# Mutating a minibinder against a DUF6984 family protein

The target is a DUF6984 family protein from the Rhizobium/Agrobacterium group.

Target sequence: MPRGLTDDEKQLLKTLVGEGAPFFRDLETQIESCLVEEVPEGGLELKPIDGRRLEVSDTVLGSGSIYDVDDVPIIFDLLQYDGYIAKLLIEKADSSSIKRALNYREIRALGYGRGLSLER

Starting binder: NLKEKLFRVFRVYLAEILEKAKEKDEEKEEEVEELYKEIMKIDDLEEKKEGFNKLLEKYGEEEEAKKRSIFIDIPMEQIKEEKQ

Predicted structure:
Amino acid sequence: MPRGLTDDEKQLLKTLVGEGAPFFRDLETQIESCLVEEVPEGGLELKPIDGRRLEVSDTVLGSGSIYDVDDVPIIFDLLQYDGYIAKLLIEKADSSSIKRALNYREIRALGYGRGLSLER
Amino acid sequence: NLKEKLFRVFRVYLAEILEKAKEKDEEKEEEVEELYKEIMKIDDLEEKKEGFNKLLEKYGEEEEAKKRSIFIDIPMEQIKEEKQ
């Protein structure tokens, strides 16, 4: 059964994108109405049920990281498809098992538009 | 997908470099961002990776730059080609 985002998860998604994004208000509406399914690999499938389509072409809306105890980064990417948030990817950079508890307040994020590659 | 994994790692290290540069000098932060943008225009993936490694060497801490440079080199080539 799908659930809503927790308050910590909502703040994480906002932090990954950053308040400077031009679509930030529309993003907030999607986040507040979002249904969530946890995936076995880690991360979240996201289905907002309210909010306007975001005016963006970049698949990755925001990215952040926390170092694991072995100094390998754990990477958080917020993805959108067709203007709607769709997935929070949580994956260790070398694909090994995550060995620590995740504290979202430790995340270092670039925000929307910084460091993202231009695709064509 | 390996291309996307590499870009995710680039963003992790870029965030660290920019944070440290911002603490020291706003001109350093702009310099790093301009170099990164030029690196991302490179079409060849191996040249792009080399460009980013040079960025890490120039603006990163010496010991951390070595660790991160090795990490970037390892995931793309050794995981898939060394299984034989």

None of these binders was made or tested; all structures and binding effects are computed predictions.

## Mutant 1: E4W + Q78R

Neither E4, in the binder's first helix, nor Q78, in its fourth, keeps steady contact with the target. The sequence containing both mutations is predicted to bind more tightly and becomes the incumbent. W4 rests against target V60, while R78 finds no lasting partner. Added nonpolar contact is a plausible cause, though the two mutations are not separated.

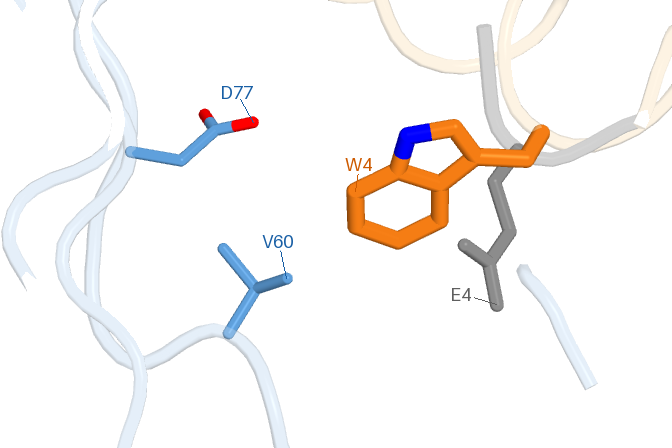
E4W beside target V60 and D77, with the old side chain gray, the new one orange and target residues blue. Here and below, any dashes link polar atoms that lie close in one sampled model; the text counts only contacts that most of the models share.

## Mutant 2: R11Q + V12I

In helix 1, binder R11 forms salt bridges with target D77 and E119, hydrogen-bonds to S63 and touches L110 and L116. Binder V12 sits against target S65, P73 and I75. Built from the incumbent, this variant is predicted to be the far weaker binder. No reliable complex emerges, so neither mutation can be singled out.

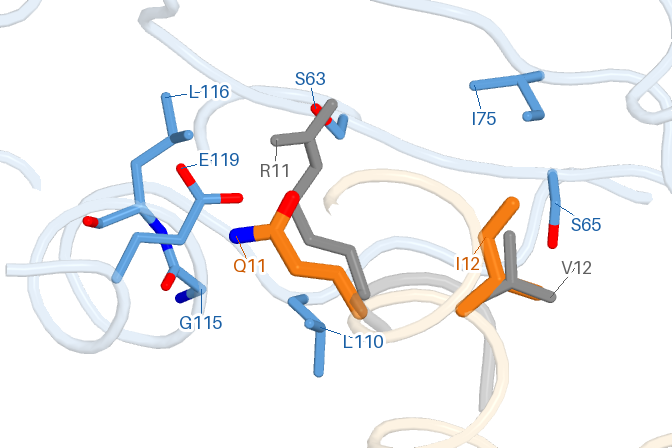
R11Q + V12I among target S63, S65, I75, L110 and E119.

## Mutant 3: R11Q

Here only the arginine bridging target D77 and E119 changes. Benchmarked against the incumbent, the variant ranks far lower for predicted binding and cannot be placed reliably. Glutamine is shorter and uncharged, which suggests that this particular sequence depends on arginine's reach and charge.

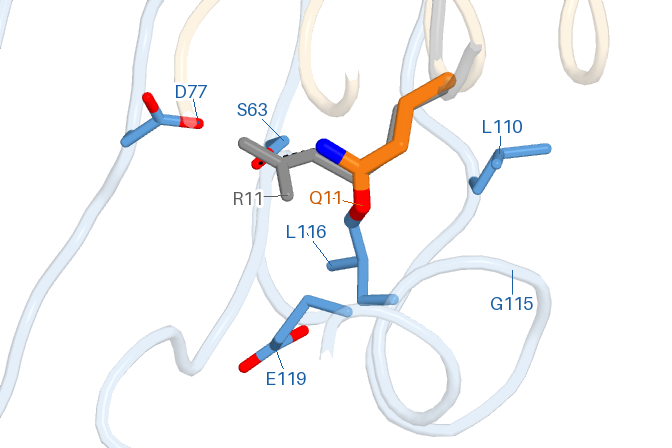
R11Q near target S63, D77, L110 and E119.

## Mutant 4: L14Y + A15V

Binder L14 and A15, both in helix 1, touch target L110, and A15 also meets R108. The sequence containing the two larger residues is predicted to bind far more loosely. Its placement is uncertain, so crowding around target L110 is only a guess.

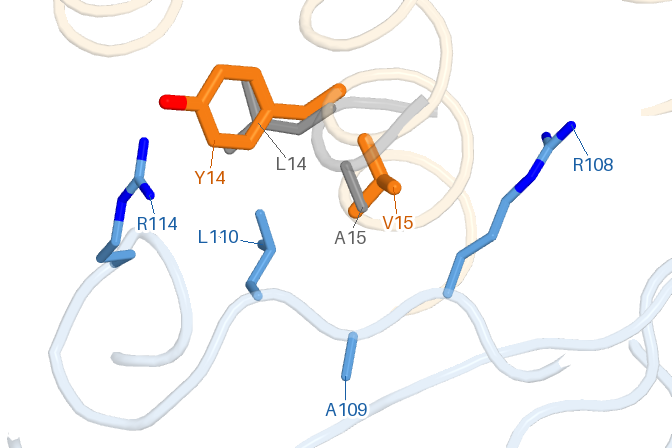
L14Y + A15V facing target R108, A109, L110 and R114.

## Mutant 5: V12I

Isoleucine adds one carbon to the valine lying against target S65, P73 and I75. This variant of the incumbent is predicted to be the weaker binder. I12 keeps the same partners, but binder R11 and M40 lose close contact with target E119, while K5 gains a salt bridge to target E91. The extra bulk may nudge the helix unfavorably here.

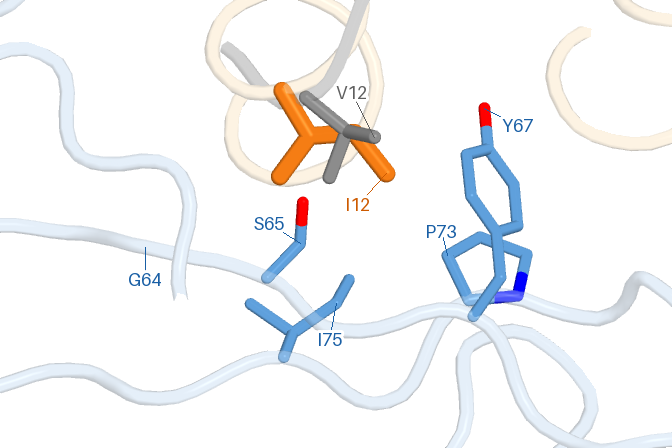
V12I beside target S65, Y67, P73 and I75.

## Mutant 6: R11Q + L14Y + A15V

All three original residues touch target L110, and binder R11 also supplies salt bridges. Against the incumbent, the combination ranks far lower for predicted binding, with no dependable docking. That matches R11Q alone and L14Y + A15V alone; neither offsets the other.

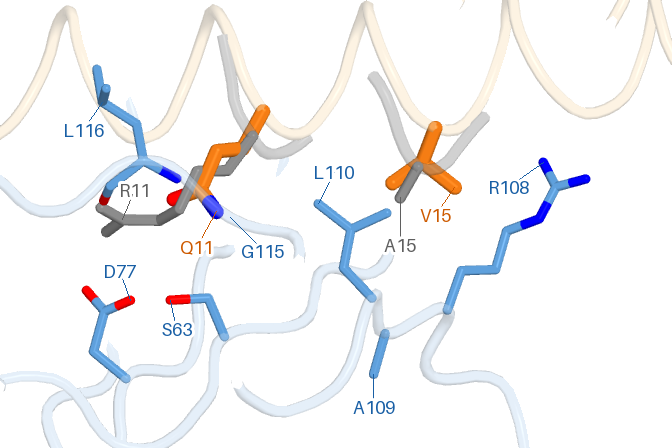
R11Q and A15V near target D77, R108, L110 and L116.

## Mutant 7: L14Y + R68K

Binder L14 leans on target L110, and R68, in helix 4, only grazes target Y67. The sequence containing these mutations is predicted to bind more loosely. Both replacements keep those contacts, but binder F7 and R11 let go of target E119, breaking a salt bridge. That loss may contribute, though either mutation could be behind it.

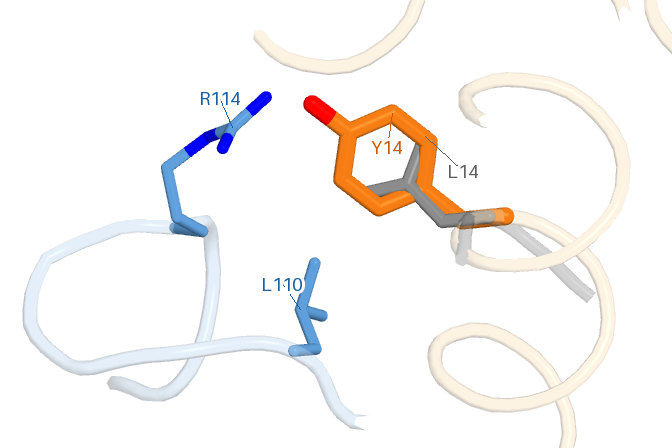
L14Y next to target L110 and R114.

## Mutant 8: A15V

The small binder A15 fits against target R108 and L110. Built from the incumbent, the valine variant is predicted to be the weaker binder. V15 reaches the same residues, but binder R11 loses target L110 and its salt bridge to E119. The branched side chain probably competes with the arginine for room, one helical turn away.

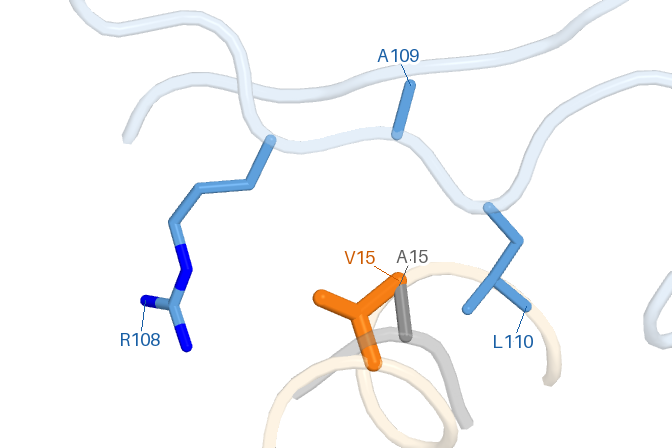
A15V against target R108, A109 and L110.

## Mutant 9: P75M

Binder P75, in helix 4, has no stable target contact. Benchmarked against the incumbent, P75M ranks higher for predicted binding and takes its place, carrying W4 and R78 along. M75 just brushes target A93. Binder K5 regains a hydrogen bond to target S95 and Y13 meets target Y67, while R11 loses contact with target L110 and E119. Proline lacks a backbone hydrogen-bond donor, so replacing it may help by letting the helix settle.

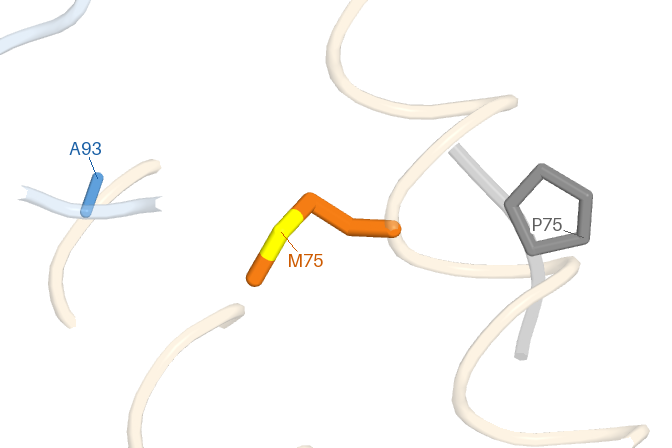
P75M near target A93, with the old binder laid onto the new pose.

## Mutant 10: R11L + E16D + R78L

Binder R11 now lies along target G115 and L116. Binder E16 hydrogen-bonds to target Y67 and touches R108, while binder R78 hydrogen-bonds to the backbone of target D94. The sequence containing all three mutations is predicted to bind far more loosely. The binder shifts, and L11 meets target L110 and G115. The shorter D16 forms a salt bridge with target R108 but loses the Y67 hydrogen bond, and L78 cannot bond to target D94. These lost polar links may share the blame.

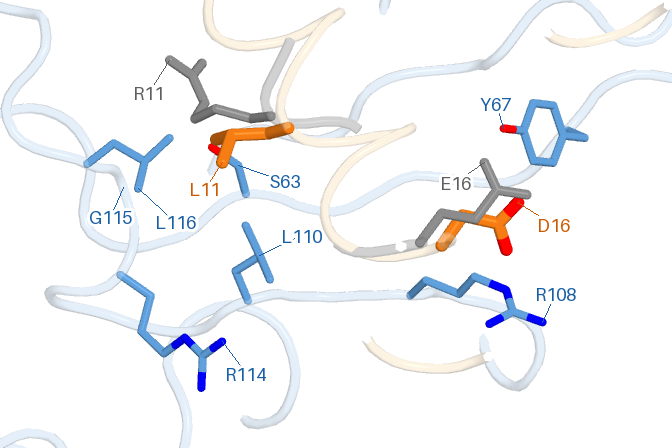
R11L and E16D among target Y67, R108, L110 and G115.

## Mutant 11: I17L

Binder I17, in helix 1, makes no sustained contact with the target. The leucine variant is predicted to be neither clearly stronger nor weaker, so the incumbent stays. L17 also stays clear of the target, as might be expected for a conservative swap outside the interface.

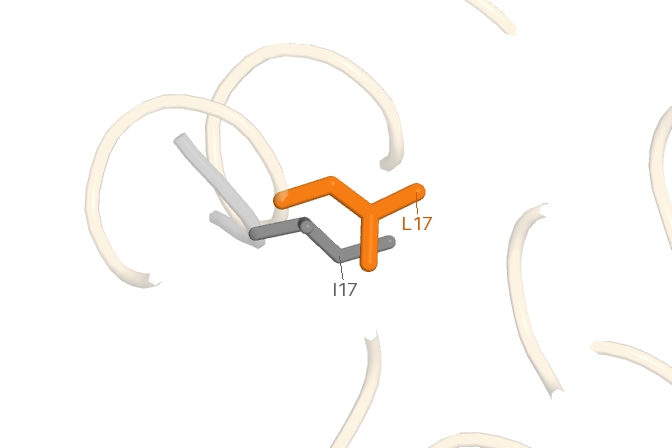
I17L, with no target residue close enough to draw.

## Mutant 12: V12W + E33D + K48I

Binder V12 contacts target S65, P73 and I75. E33, in binder helix 2, pairs with target R114, and K48, in binder helix 3, hydrogen-bonds to the backbone of target E119. Against the incumbent, this variant ranks far lower for predicted binding and has no trustworthy placement. Tryptophan may be too large for the site, but two polar contacts are disturbed as well.

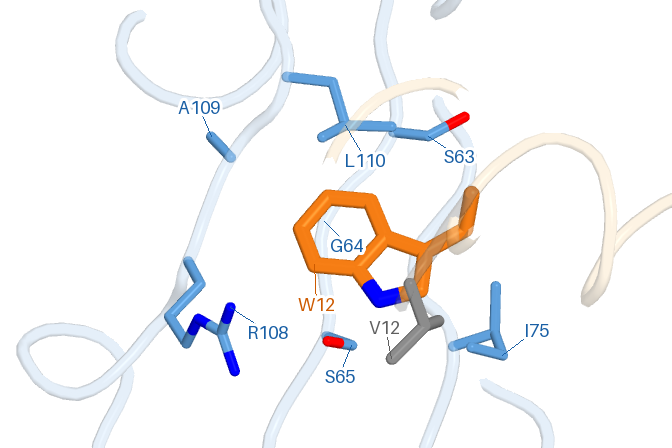
V12W near target S63, G64, S65 and I75.

## Mutant 13: R11Q + V12I + A15V

In the incumbent, binder R11 touches target G115 and L116, V12 touches target S65, P73 and I75, and A15 touches target R108 and L110. The sequence containing these mutations is predicted to bind far more tightly and becomes the incumbent.

The binder shifts. Q11 lies against target L110 and L116 and hydrogen-bonds to the backbone of S117. I12 keeps target S65 and P73, V15 keeps target L110, and binder W4 moves onto target I75 and R120. Each mutation hurt alone on the earlier incumbent. Together, a shorter residue at 11 and fuller ones at 12 and 15 may suit a new seating of the helix. P75M is also present now, and R11 had already lost its salt bridges, so the background may matter too.

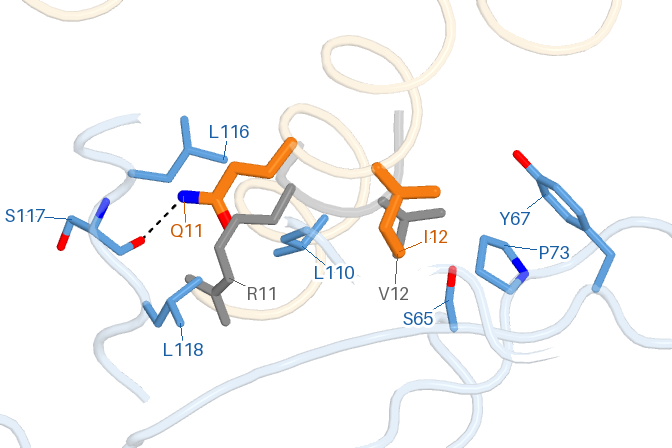
R11Q and V12I among target S65, P73, L110, L116 and S117.

## Mutant 14: L14Y + D43E + E81K

Binder L14 skims target L116, while D43, in a binder loop, and E81, in helix 4, have no steady partners. Built from the incumbent, this variant is predicted to bind about equally and is not kept. Y14 contacts target L116 more fully, and E43 and K81 remain free. Binder E19 gains a salt bridge to target R114, but Q11 loses target L110, so gains and losses may cancel.

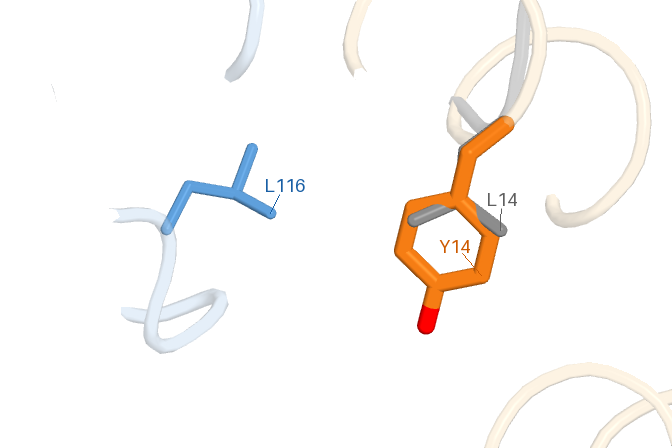
L14Y beside target L116.

## Mutant 15: Q11I + L14E + E29Q

Binder Q11 touches target L110 and L116 and bonds to the S117 backbone. Binder L14 and E29 lightly touch target L116 and R114, respectively. Benchmarked against the incumbent, the variant ranks far lower for predicted binding, and its position is unresolved. Isoleucine cannot make glutamine's hydrogen bond, and glutamate brings charge beside a target leucine; either could be costly.

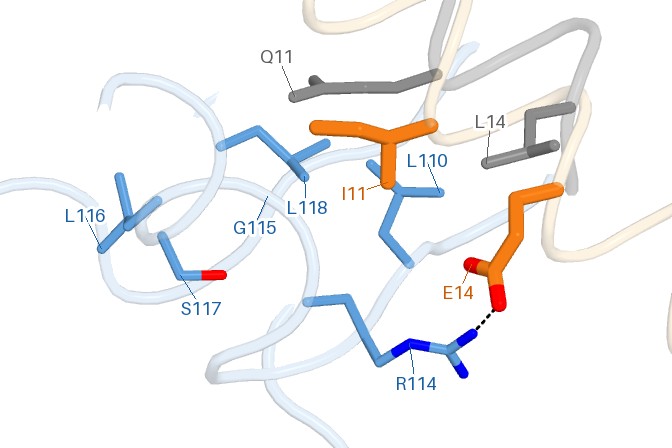
Q11I and L14E near target L110, R114, L116 and S117.

## Mutant 16: W4R + Q11R + I12V

Binder W4 rests on target I75 and R120, Q11 bonds to the target S117 backbone, and I12 meets target S65 and P73. The sequence containing these mutations, two of them reversions, is predicted to bind far more loosely. The binder shifts and R4 finds no steady partner. R11 pairs with target E119 and V12 regains target I75, but binder K5 loses target K92 and A93. The restored salt bridge apparently cannot make up for the combined losses.

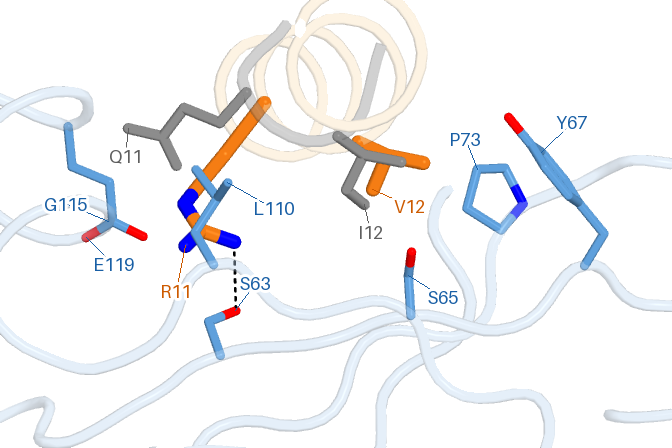
Q11R and I12V among target S65, Y67, P73, L110 and E119.

## Mutant 17: L2V + Q11L + E16L

Binder L2 sits at the edge of target A93 and S95, while Q11 and E16 hydrogen-bond to the target's S117 backbone and Y67, respectively. This variant of the incumbent is predicted to be the far weaker binder, with no credible complex. Leucine can make neither side-chain hydrogen bond, a likely but unisolated cause.

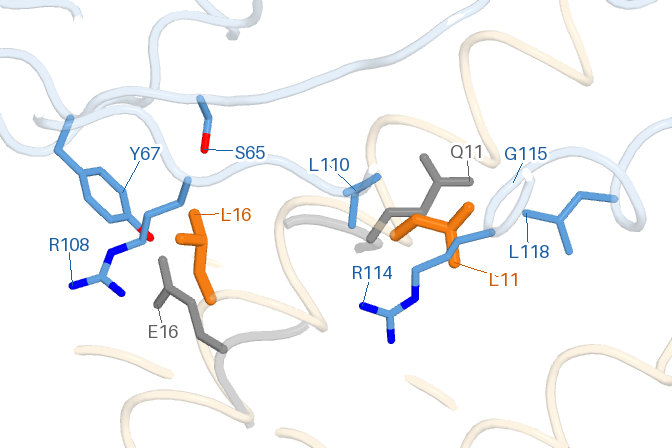
Q11L and E16L near target Y67, R108, L110 and L118.

## What this target wants from a binder

The best design is mutant 13, carrying E4W + R11Q + V12I + A15V + P75M + Q78R. It is predicted to bind far more tightly than the start, with a confidently modelled interface.

Final binder: NLKWKLFRVFQIYLVEILEKAKEKDEEKEEEVEELYKEIMKIDDLEEKKEGFNKLLEKYGEEEEAKKRSIFIDIMMERIKEEKQ

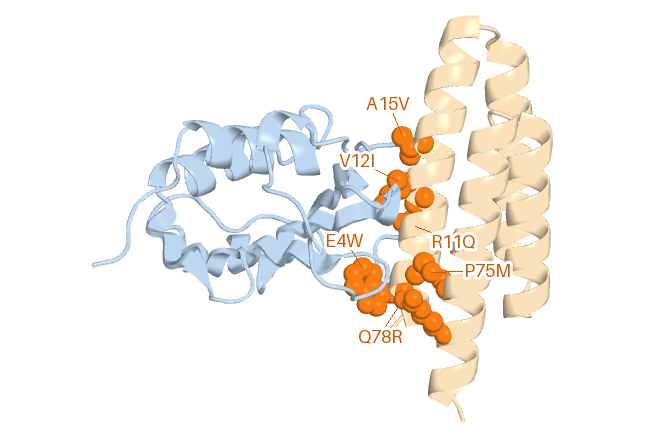
The whole final complex, with the target pale blue, the binder pale orange and side chains that differ from the start as orange spheres.

The predictions favor an interface carried by binder helix 1. Its nonpolar contacts come from a large aromatic at 4 against target I75 and R120, and compact branched residues at 12 and 15 against target P73 and L110. The latter two are favored only alongside glutamine at 11, which bonds to the target S117 backbone.

Polar residues complete this face. Binder K5, R8 and E19 pair with target E91, D77 and R108, respectively, although none was mutated. Binder E16 hydrogen-bonds to target Y67. In helix 4, methionine is favored over proline at 75, while R68 bonds to target Y67, F71 rests on target V72, and R78 bonds to the target D94 backbone.

The predictions argue against nonpolar residues at 11, shortening E16 or removing its charge, tryptophan at 12, glutamate at 14 and giving up W4, though each was seen only with other mutations. Above all, they favor treating positions 11, 12 and 15 as a set.